# Editing a nanobody against a Marinomonas gpW family protein

The target is a gpW family protein from Marinomonas, possibly just one domain of it. Its binding site combines helices, strands and connecting loops, with charged side chains beside nonpolar ones.

Target sequence: MTPQQKLEEAETALHELSLGKRVAKISRGGKNLEFTAANMSDLRRYINELKQQISGTQRRPMRVSQ

The binder is a 117-residue nanobody with three variable loops, CDR1 to CDR3.

Starting sequence: QVQLAESGGGLVQPGGSLRLSCSASGGISRILVMGWYRQAPGKQRELVASIQTSGSGNTNYADSVKGRFTISRDNVEKRVYLEMNNLKPEDTAVYYCNADDGVRDYWGQGTQVTVSS

Predicted structure:
């Protein structure tokens, strides 16, 4: 998965939690990660790391931000 | 930067048990999942077990070790354990601790596990 694909998956998971889902899931190399309100800060931190990776100077084409 | 320290490998008889330990230090607050991979000579490195370290403790196991191996974590420290029971000669491999922060994988140096009579 590209960093942008990972970001889209993680943002979808965060959005699902904001809509009231009790558990949201993402995948990491065949390993399933589960997030709830209790560890939402870990998901937000992961999202921020992905955004920093994508917006690093040479890796920020305009199409990344669709 | 995350650093991993492994311990607990060794030589054991078939049917025996070992407990592997791995401690993580450095930028560990970003680690989402830790686990163990193994590599036998001439084979590809394979996932053995993983545990989510960022909350709920969700676990995953390779089919070949289910019911024999148990992964666990220490809630106080970023440390994971692999309890290996009913060991078989086919479990012989170098076992590597892995930590994954979603962006980067971190690896220990590996510990040899040998199951032989």
């Amino acid at each position: 998965m590209t960093p942008q694909q990972k970001l889209e998956e993680a943002e979808t998971a965060l959005h699902e939690l904001s809509l009231g889902k009790r558990v949201a899931k993402i995948s990491r190399g065949g390993k399933n990660l589960e997030f709830t309100a209790a560890n939402m800060s870990d998901l937000r931190r992961y999202i921020n790391e992905l955004k920093q990776q994508i917006s690093g100077t040479q890796r920020r084409p305009m199409r990344v931000s669709q | 930067q995350v650093q991993l320290a492994e311990s607990g490998g060794g030589l054991v008889q078939p049917g025996g048990s070992l407990r592997l330990s791995c401690s993580a230090s450095g930028g560990i607050s970003r680690i989402l999942v830790m686990g163990w991979y193994r590599q036998a000579p001439g084979k590809q490195r394979e996932l053995v077990a993983s545990i989510q370290t960022s909350g709920s403790g969700n676990t995953n196991y390779a089919d070949s070790v289910k019911g024999r191996f148990t992964i666990s974590r220490d809630n106080v420290e970023k440390r994971v354990y692999l309890e290996m029971n009913n060991l078989k000669p086919e479990d012989t491999a170098v076992y590597y601790c892995n930590a994954d922060d979603g962006v980067r994988d971190y690896w220990g140096q590996g510990t040899q596990v040998t199951v032989s009579s």

Numbering runs sequentially along each chain rather than following an antibody scheme, and edits always refer to the binder. Every structure and binding outcome here is computed, not measured. Each trial edits the best design so far and is compared with it.

## Trial 1

S50Y+S54I+G55K+S56A changes CDR2. Binder S50 rests against target K31, S54 grazes target N39 and D42, G55 grazes N39, and S56 has no steady partner. Do these edits improve, impair or maintain binding?

They are predicted to improve it, and all four carry forward. Y50 still meets target K31 and hydrogen-bonds to the backbone of target N32. I54 packs against target F35, N39 and D42, K55's backbone bonds to N39, and A56 brushes A38 and N39. Binder N58 loses its bond to N32, and binder D100 its salt bridge to K31. The larger side chains probably cover more target surface, though no single edit can be credited.

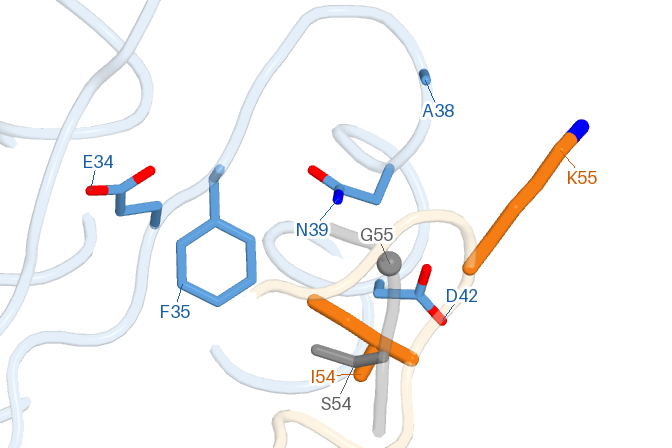
S54I and G55K near target F35, N39 and D42, with old side chains gray, new ones orange and target residues blue. Throughout, dashed lines are the polar contacts of just the one model drawn; only those that persist from model to model count as bonds in the text.

## Trial 2

In L32F+G57H+D100W+G102Q, binder L32 starts against target Y46, G57 has no steady contact, D100 skims target R28 and K31, and G102's backbone bonds to target K6 and Y46. Is the variant predicted to strengthen or weaken binding?

It is predicted to weaken it greatly. F32 reaches target L33, F35 and D42, W100 meets R28, L33 and Y46, and Q102 meets D42 and R45, while H57 finds no partner. However, binder I54 loses its packing. The added bulk may displace CDR2.

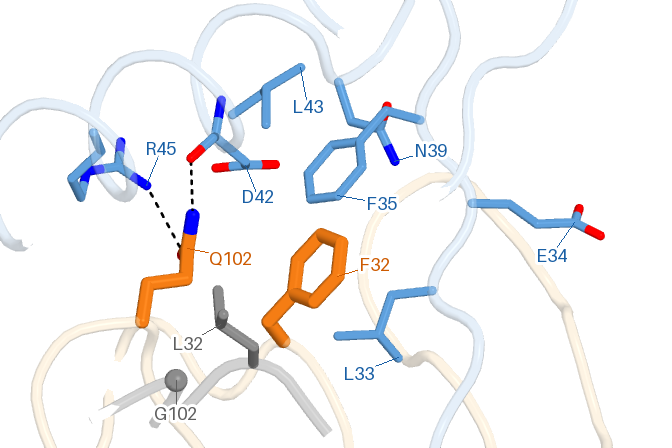
L32F and G102Q near target L33, F35, D42 and R45.

## Trial 3

R30E+Y50H+A56N+D100R reverses two charges. Binder R30 lies against target E49, Y50 holds target K31 and N32, A56 brushes A38 and N39, and D100 skims R28 and K31. What would you expect this to do to binding strength?

Probably weaken it sharply, as the variant has no reliable predicted pose. Repulsion is plausible: E30 would face the target's acidic E49, and R100 its basic R28 and K31.

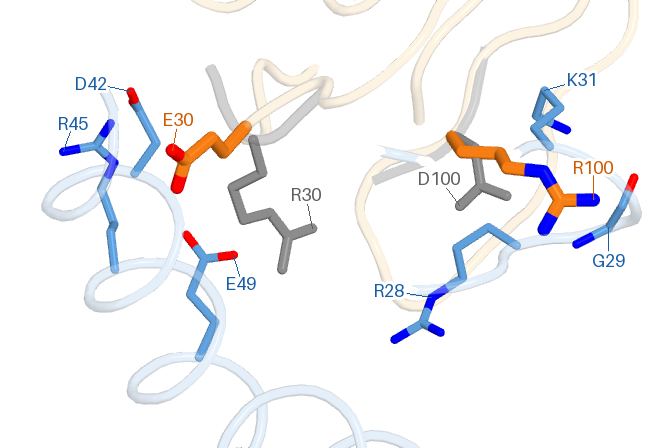
D100R and R30E, overlaid on the earlier design's pose, near target R28, K31 and E49.

## Trial 4

R30Y+Y50I replaces the arginine beside target E49 and the tyrosine on target K31 and N32. How would you characterise the outcome?

Predicted binding is severely impaired, and the binder cannot be placed with confidence. Tyrosine offers E49 no positive charge, and isoleucine has no hydroxyl to bond with the target backbone. Either loss could matter.

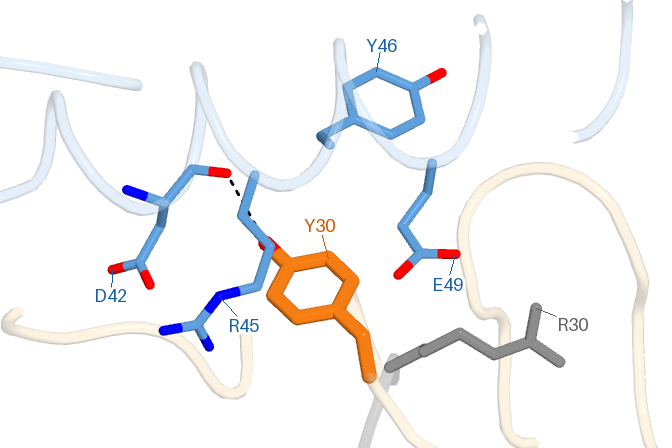
R30Y near target R45, Y46 and E49.

## Trial 5

R30H+K55I alters binder R30, which touches target E49, and K55, whose backbone bonds to target N39. Should this pair be avoided?

Yes, predicted binding drops steeply. H30 still touches E49 and I55 keeps the backbone bond, so the contacts do not explain the drop. Losing two positive charges near the target's acidic E49 and D42 may contribute.

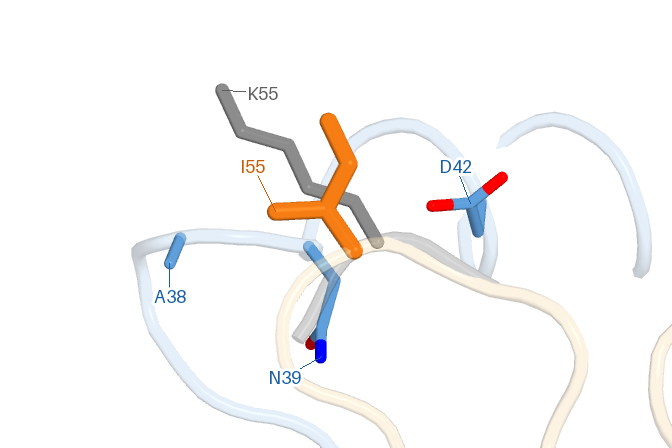
K55I near target A38, N39 and D42.

## Trial 6

Y50S+G102L restores the original serine where binder Y50 meets target K31 and N32, and enlarges G102, whose backbone bonds to target K6 and Y46. Would you expect the binder's hold to loosen?

Yes, the modelled hold loosens greatly, leaving no trustworthy pose. Serine probably cannot span the distance that tyrosine covers, though leucine's share of the loss is unknown.

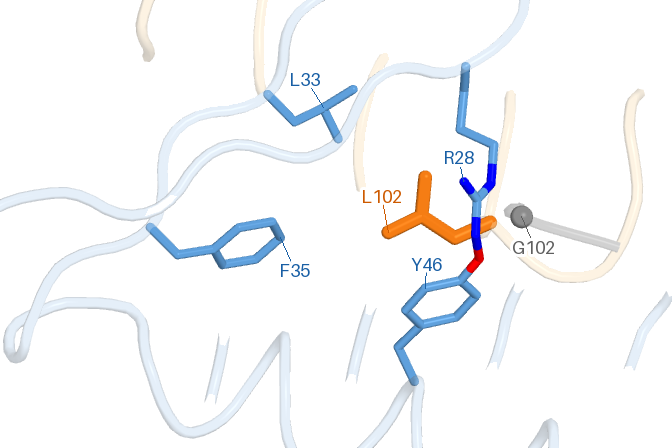
G102L near target R28, L33, F35 and Y46.

## Trial 7

V33M+Y50E+Q52L+K55R mostly concerns residues facing a target strand. Binder V33 touches target K31 and L33, Y50 holds K31 and N32, Q52 lies on L33 and E34 and bonds to E34's backbone, and K55 bonds to N39. Is binding likely to improve, suffer or stay level?

It likely suffers badly, and no dependable pose emerges. Leucine cannot make glutamine's side-chain hydrogen bond, and glutamate lacks tyrosine's ring, so the grip on the strand may fail at two points.

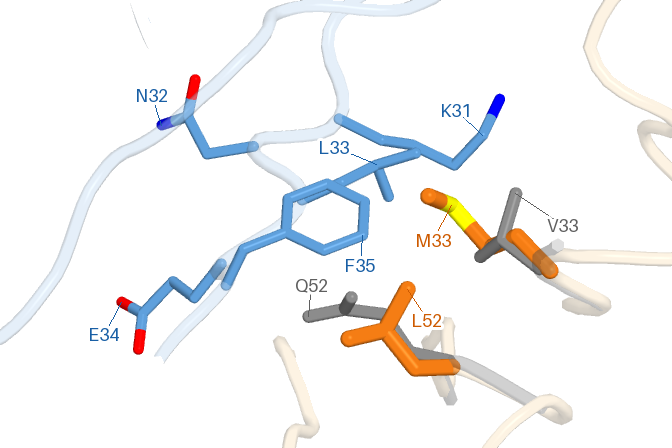
Q52L and V33M, overlaid on the earlier design's pose, near target K31, L33 and E34.

## Trial 8

R30S+V33I edits CDR1, where binder R30 meets target E49 and V33 meets target K31 and L33. Does the prediction point to stronger or weaker binding?

It points to much weaker binding. S30 hardly reaches E49, while I33 keeps valine's partners. The hydrogen bond to target K31 passes from binder Y37 to binder N98. Losing the long, positive arginine seems the likelier cause, but it is not tested alone.

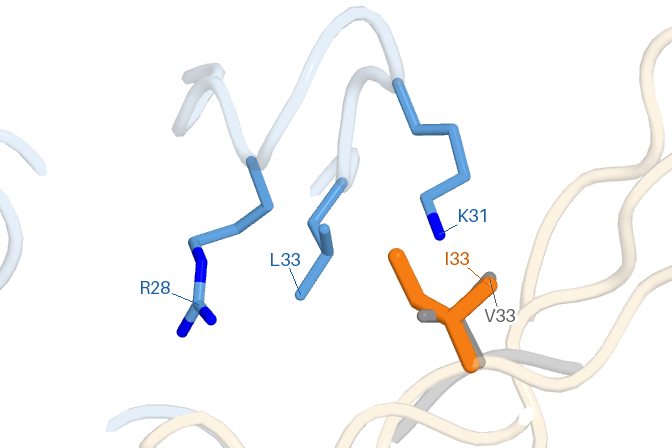
V33I near target R28, K31 and L33.

## Trial 9

With R30E+Q52I+K55Q+N58H, the residues replaced are binder R30 on target E49, Q52 on target L33 and E34, K55 bonded to N39, and N58 just touching E34. What, if anything, should happen to binding strength?

It is expected to fall a long way, with the pose left uncertain. An acid would again face target E49, and isoleucine cannot reproduce Q52's bond to the strand.

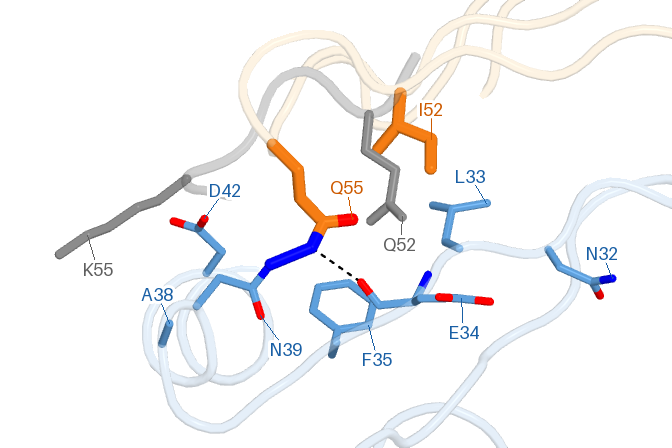
Q52I and K55Q near target L33, E34 and N39.

## Trial 10

Y50S+A56S returns two CDR2 positions to serine. Binder Y50 holds target K31 and N32, while A56 only brushes target A38 and N39. How would you describe the effect on binding?

Computed binding is heavily impaired, without a convincing pose. Because A56 touches so little, suspicion falls on losing Y50. Yet the starting design docks with both serines, so the effect probably depends on the other CDR2 edits.

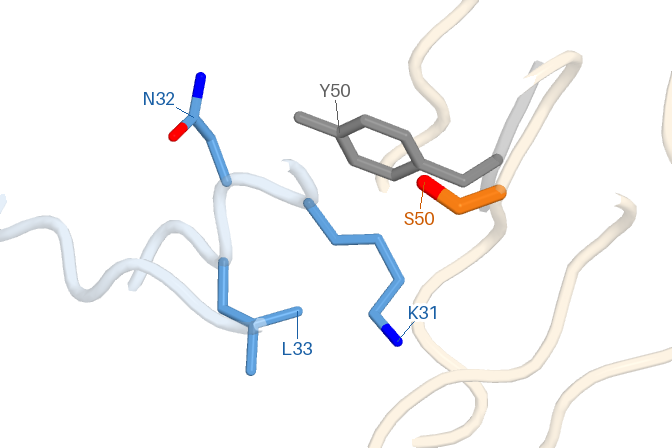
Y50S near target K31, N32 and L33.

## Trial 11

Y50S+I54S shortens the binder's tyrosine on target K31 and N32 and its isoleucine on target F35, N39 and D42. Is this a combination to avoid?

Yes, predicted binding is far poorer and the placement is unreliable. Two small polar side chains probably cannot replace the packing these residues give CDR2.

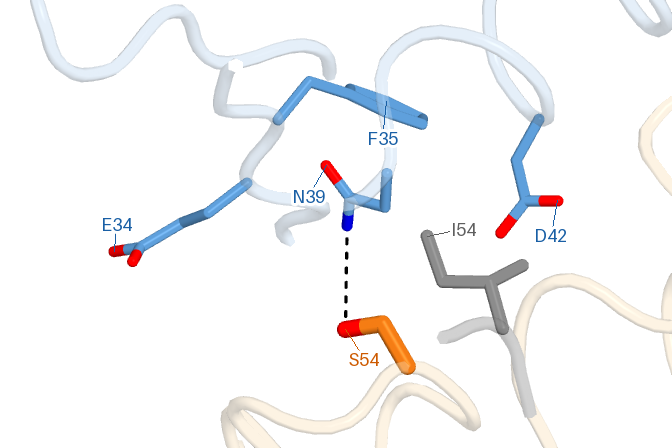
I54S near target F35, N39 and D42.

## Trial 12

G57D+G102L replaces two binder glycines. G57 has no lasting target contact, and G102's backbone bonds to target K6 and Y46. Would these edits loosen the hold?

Yes, it is predicted to loosen markedly. D57 gains no partner. L102 packs against target F35 and Y46, and its backbone bonds to target R28. Binder L32 shifts from Y46 to D42, and binder I54 loses F35 and D42. Leucine may be crowding out existing contacts, though losing G57's flexibility could also matter.

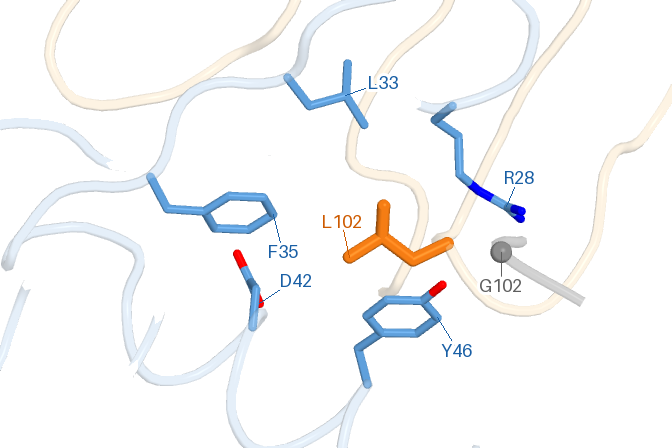
G102L near target R28, F35 and Y46.

## Trial 13

L32R+Y50R puts arginine in place of binder L32, on target Y46, and binder Y50, on target K31 and N32. Do you estimate better, worse or similar binding?

Likely far worse, with no credible pose. R32 would bring a charge to a largely nonpolar patch, and R50 may repel target K31.

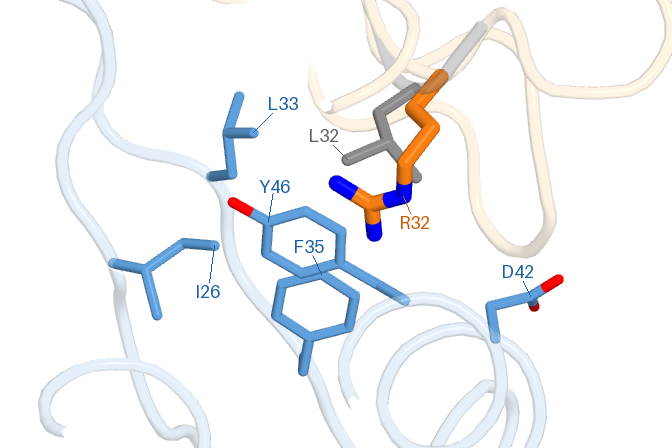
L32R, overlaid on the earlier design's pose, near target L33, F35 and Y46.

## Trial 14

L32I+Y50T introduces branching near the backbone at the same positions, where leucine meets target Y46 and tyrosine meets target K31 and N32. Is binding predicted to strengthen or weaken?

It is predicted to weaken greatly, and the pose is again in doubt. Threonine has a hydroxyl but lacks tyrosine's reach, which may matter more than reshaping the leucine.

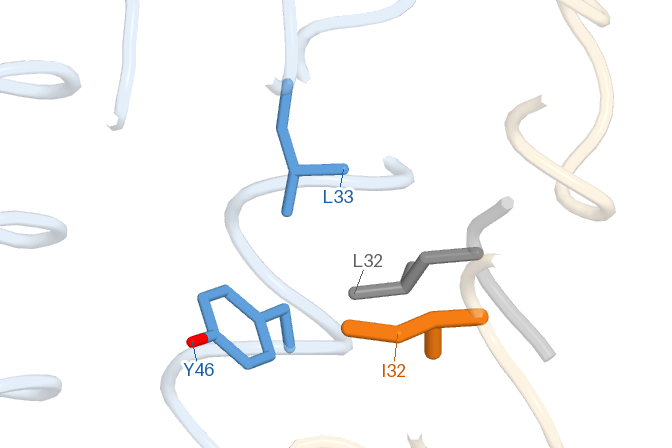
L32I near target L33 and Y46.

## Trial 15

R30Y+V33S+K55I+N58Y spans two loops. Binder R30 touches target E49, V33 touches target K31 and L33, K55 bonds to N39, and N58 grazes E34. What would you expect of the binding strength?

Probably a large decline, as no well-defined complex is predicted. The variant gives up two positive charges and valine's nonpolar contact, and these effects cannot be separated.

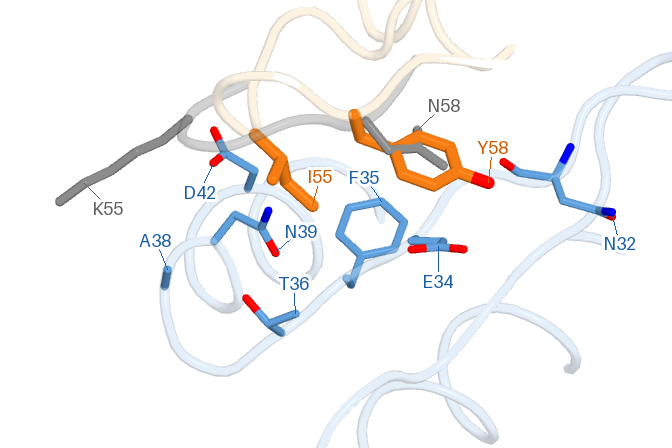
K55I and N58Y, overlaid on the earlier design's pose, near target E34, N39 and D42.

## Trial 16

D100S+G102H edits CDR3. Binder D100 skims target R28 and K31, and G102's backbone bonds to target K6 and Y46. How would you characterise this pair's effect?

Predicted binding improves, and both edits carry forward. H102 keeps the backbone bond to K6 and packs against the target helix at Y46, E49, L50 and Q53. S100 settles against target R28, which also bonds to binder D101's backbone. Binder Y37 and N98 add contacts with target K31.

Histidine's flat, polar ring probably suits this mixed helical surface, whereas Q102 and L102 reached toward target D42 or F35 in variants that lost I54 packing. Serine may help the loop settle, but neither edit is isolated.

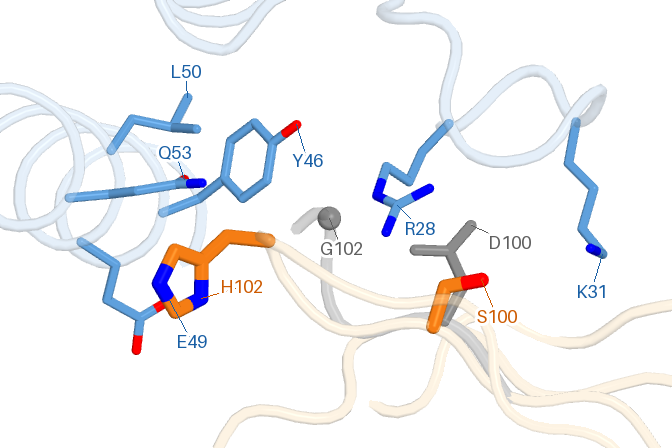
G102H and D100S near target R28, Y46, E49, L50 and Q53.

## Trial 17

In L32F+I54V+N98F+V103S, binder L32 starts on target L33 and Y46, I54 on F35, N39 and D42, N98 bonded to K31, and V103 against Q53. Should these edits be avoided?

Yes, predicted binding drops. F32 adds target R28, but V54 no longer reaches F35, F98 touches K31 without a hydrogen bond, and S103 makes only glancing contacts. Binder V33 and Y37 lose their packing on K31, and Y37 its bond to target G29. These losses plausibly outweigh the gain.

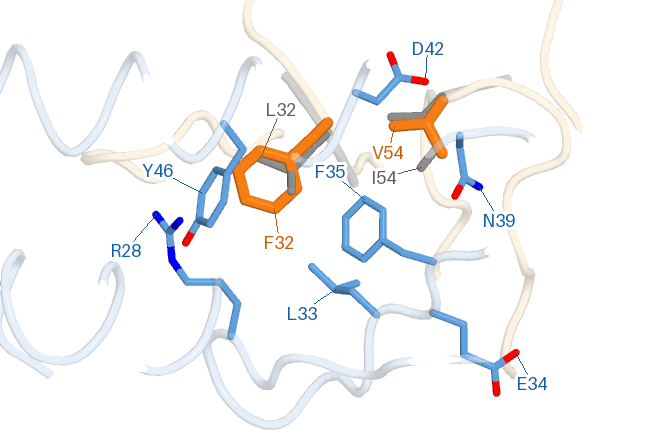
I54V and L32F near target R28, L33, F35 and Y46.

## Trial 18

I54S+K55A+S100D+V103P changes binder I54 on target F35, N39 and D42, K55 bonded to N39, S100 on R28, and V103 on Q53. Would you expect a looser hold?

Yes, the computed hold is much looser. D100 forms a salt bridge with target R28, but S54 keeps only N39, A55 has no steady contact, and P103 scarcely meets Q53. Binder D101 also loses its backbone bond to R28. The new charge pair apparently cannot compensate.

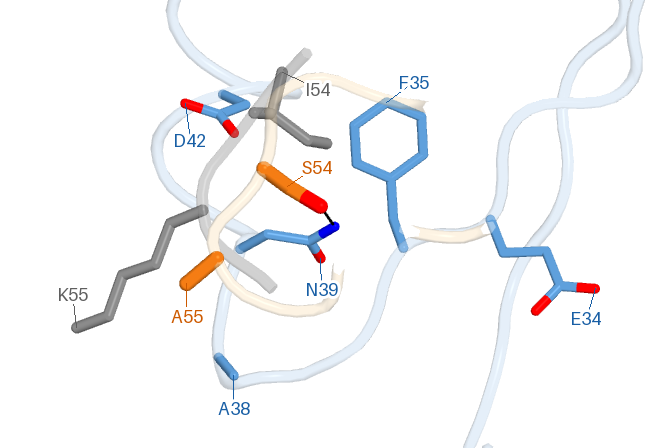
I54S and K55A near target F35, N39 and D42.

## What this target wants from a binder

The best design overall comes from trial 16 and carries S50Y+S54I+G55K+S56A+D100S+G102H. Its predicted binding is far better than the start's, with a confidently modelled interface.

Final sequence: QVQLAESGGGLVQPGGSLRLSCSASGGISRILVMGWYRQAPGKQRELVAYIQTIKAGNTNYADSVKGRFTISRDNVEKRVYLEMNNLKPEDTAVYYCNASDHVRDYWGQGTQVTVSS

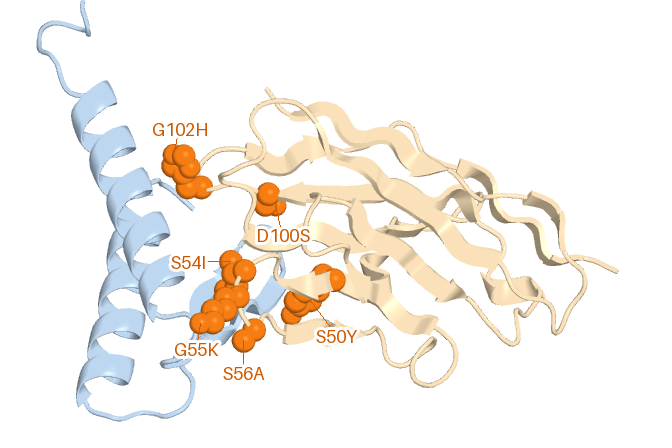
The final complex, with the target pale blue, the binder pale orange and side chains that differ from the start as orange spheres.

Since edits always come in groups, these preferences are inferences. Along the target strand from K31 to F35, the predictions favor binder Y50 and Q52, which both pack and hydrogen-bond to the backbone. They favor nonpolar I54, long enough to reach target F35, with K55 beside it. Binder L32 and V33 supply moderately sized nonpolar contacts with target L33, while binder Y37 and N98 offer hydrogen bonds to target K31.

On the helix, the predictions favor positive binder R30 in a salt bridge with target E49, and the H102 ring across target Y46, E49, L50 and Q53. Target R28 is met by the small binder S100, the CDR3 backbone and a salt bridge from binder D105.

They disfavor replacing binder R30 or Y50, shortening I54, placing like charges face to face, and adding bulk that gains new contacts at the cost of CDR2's packing.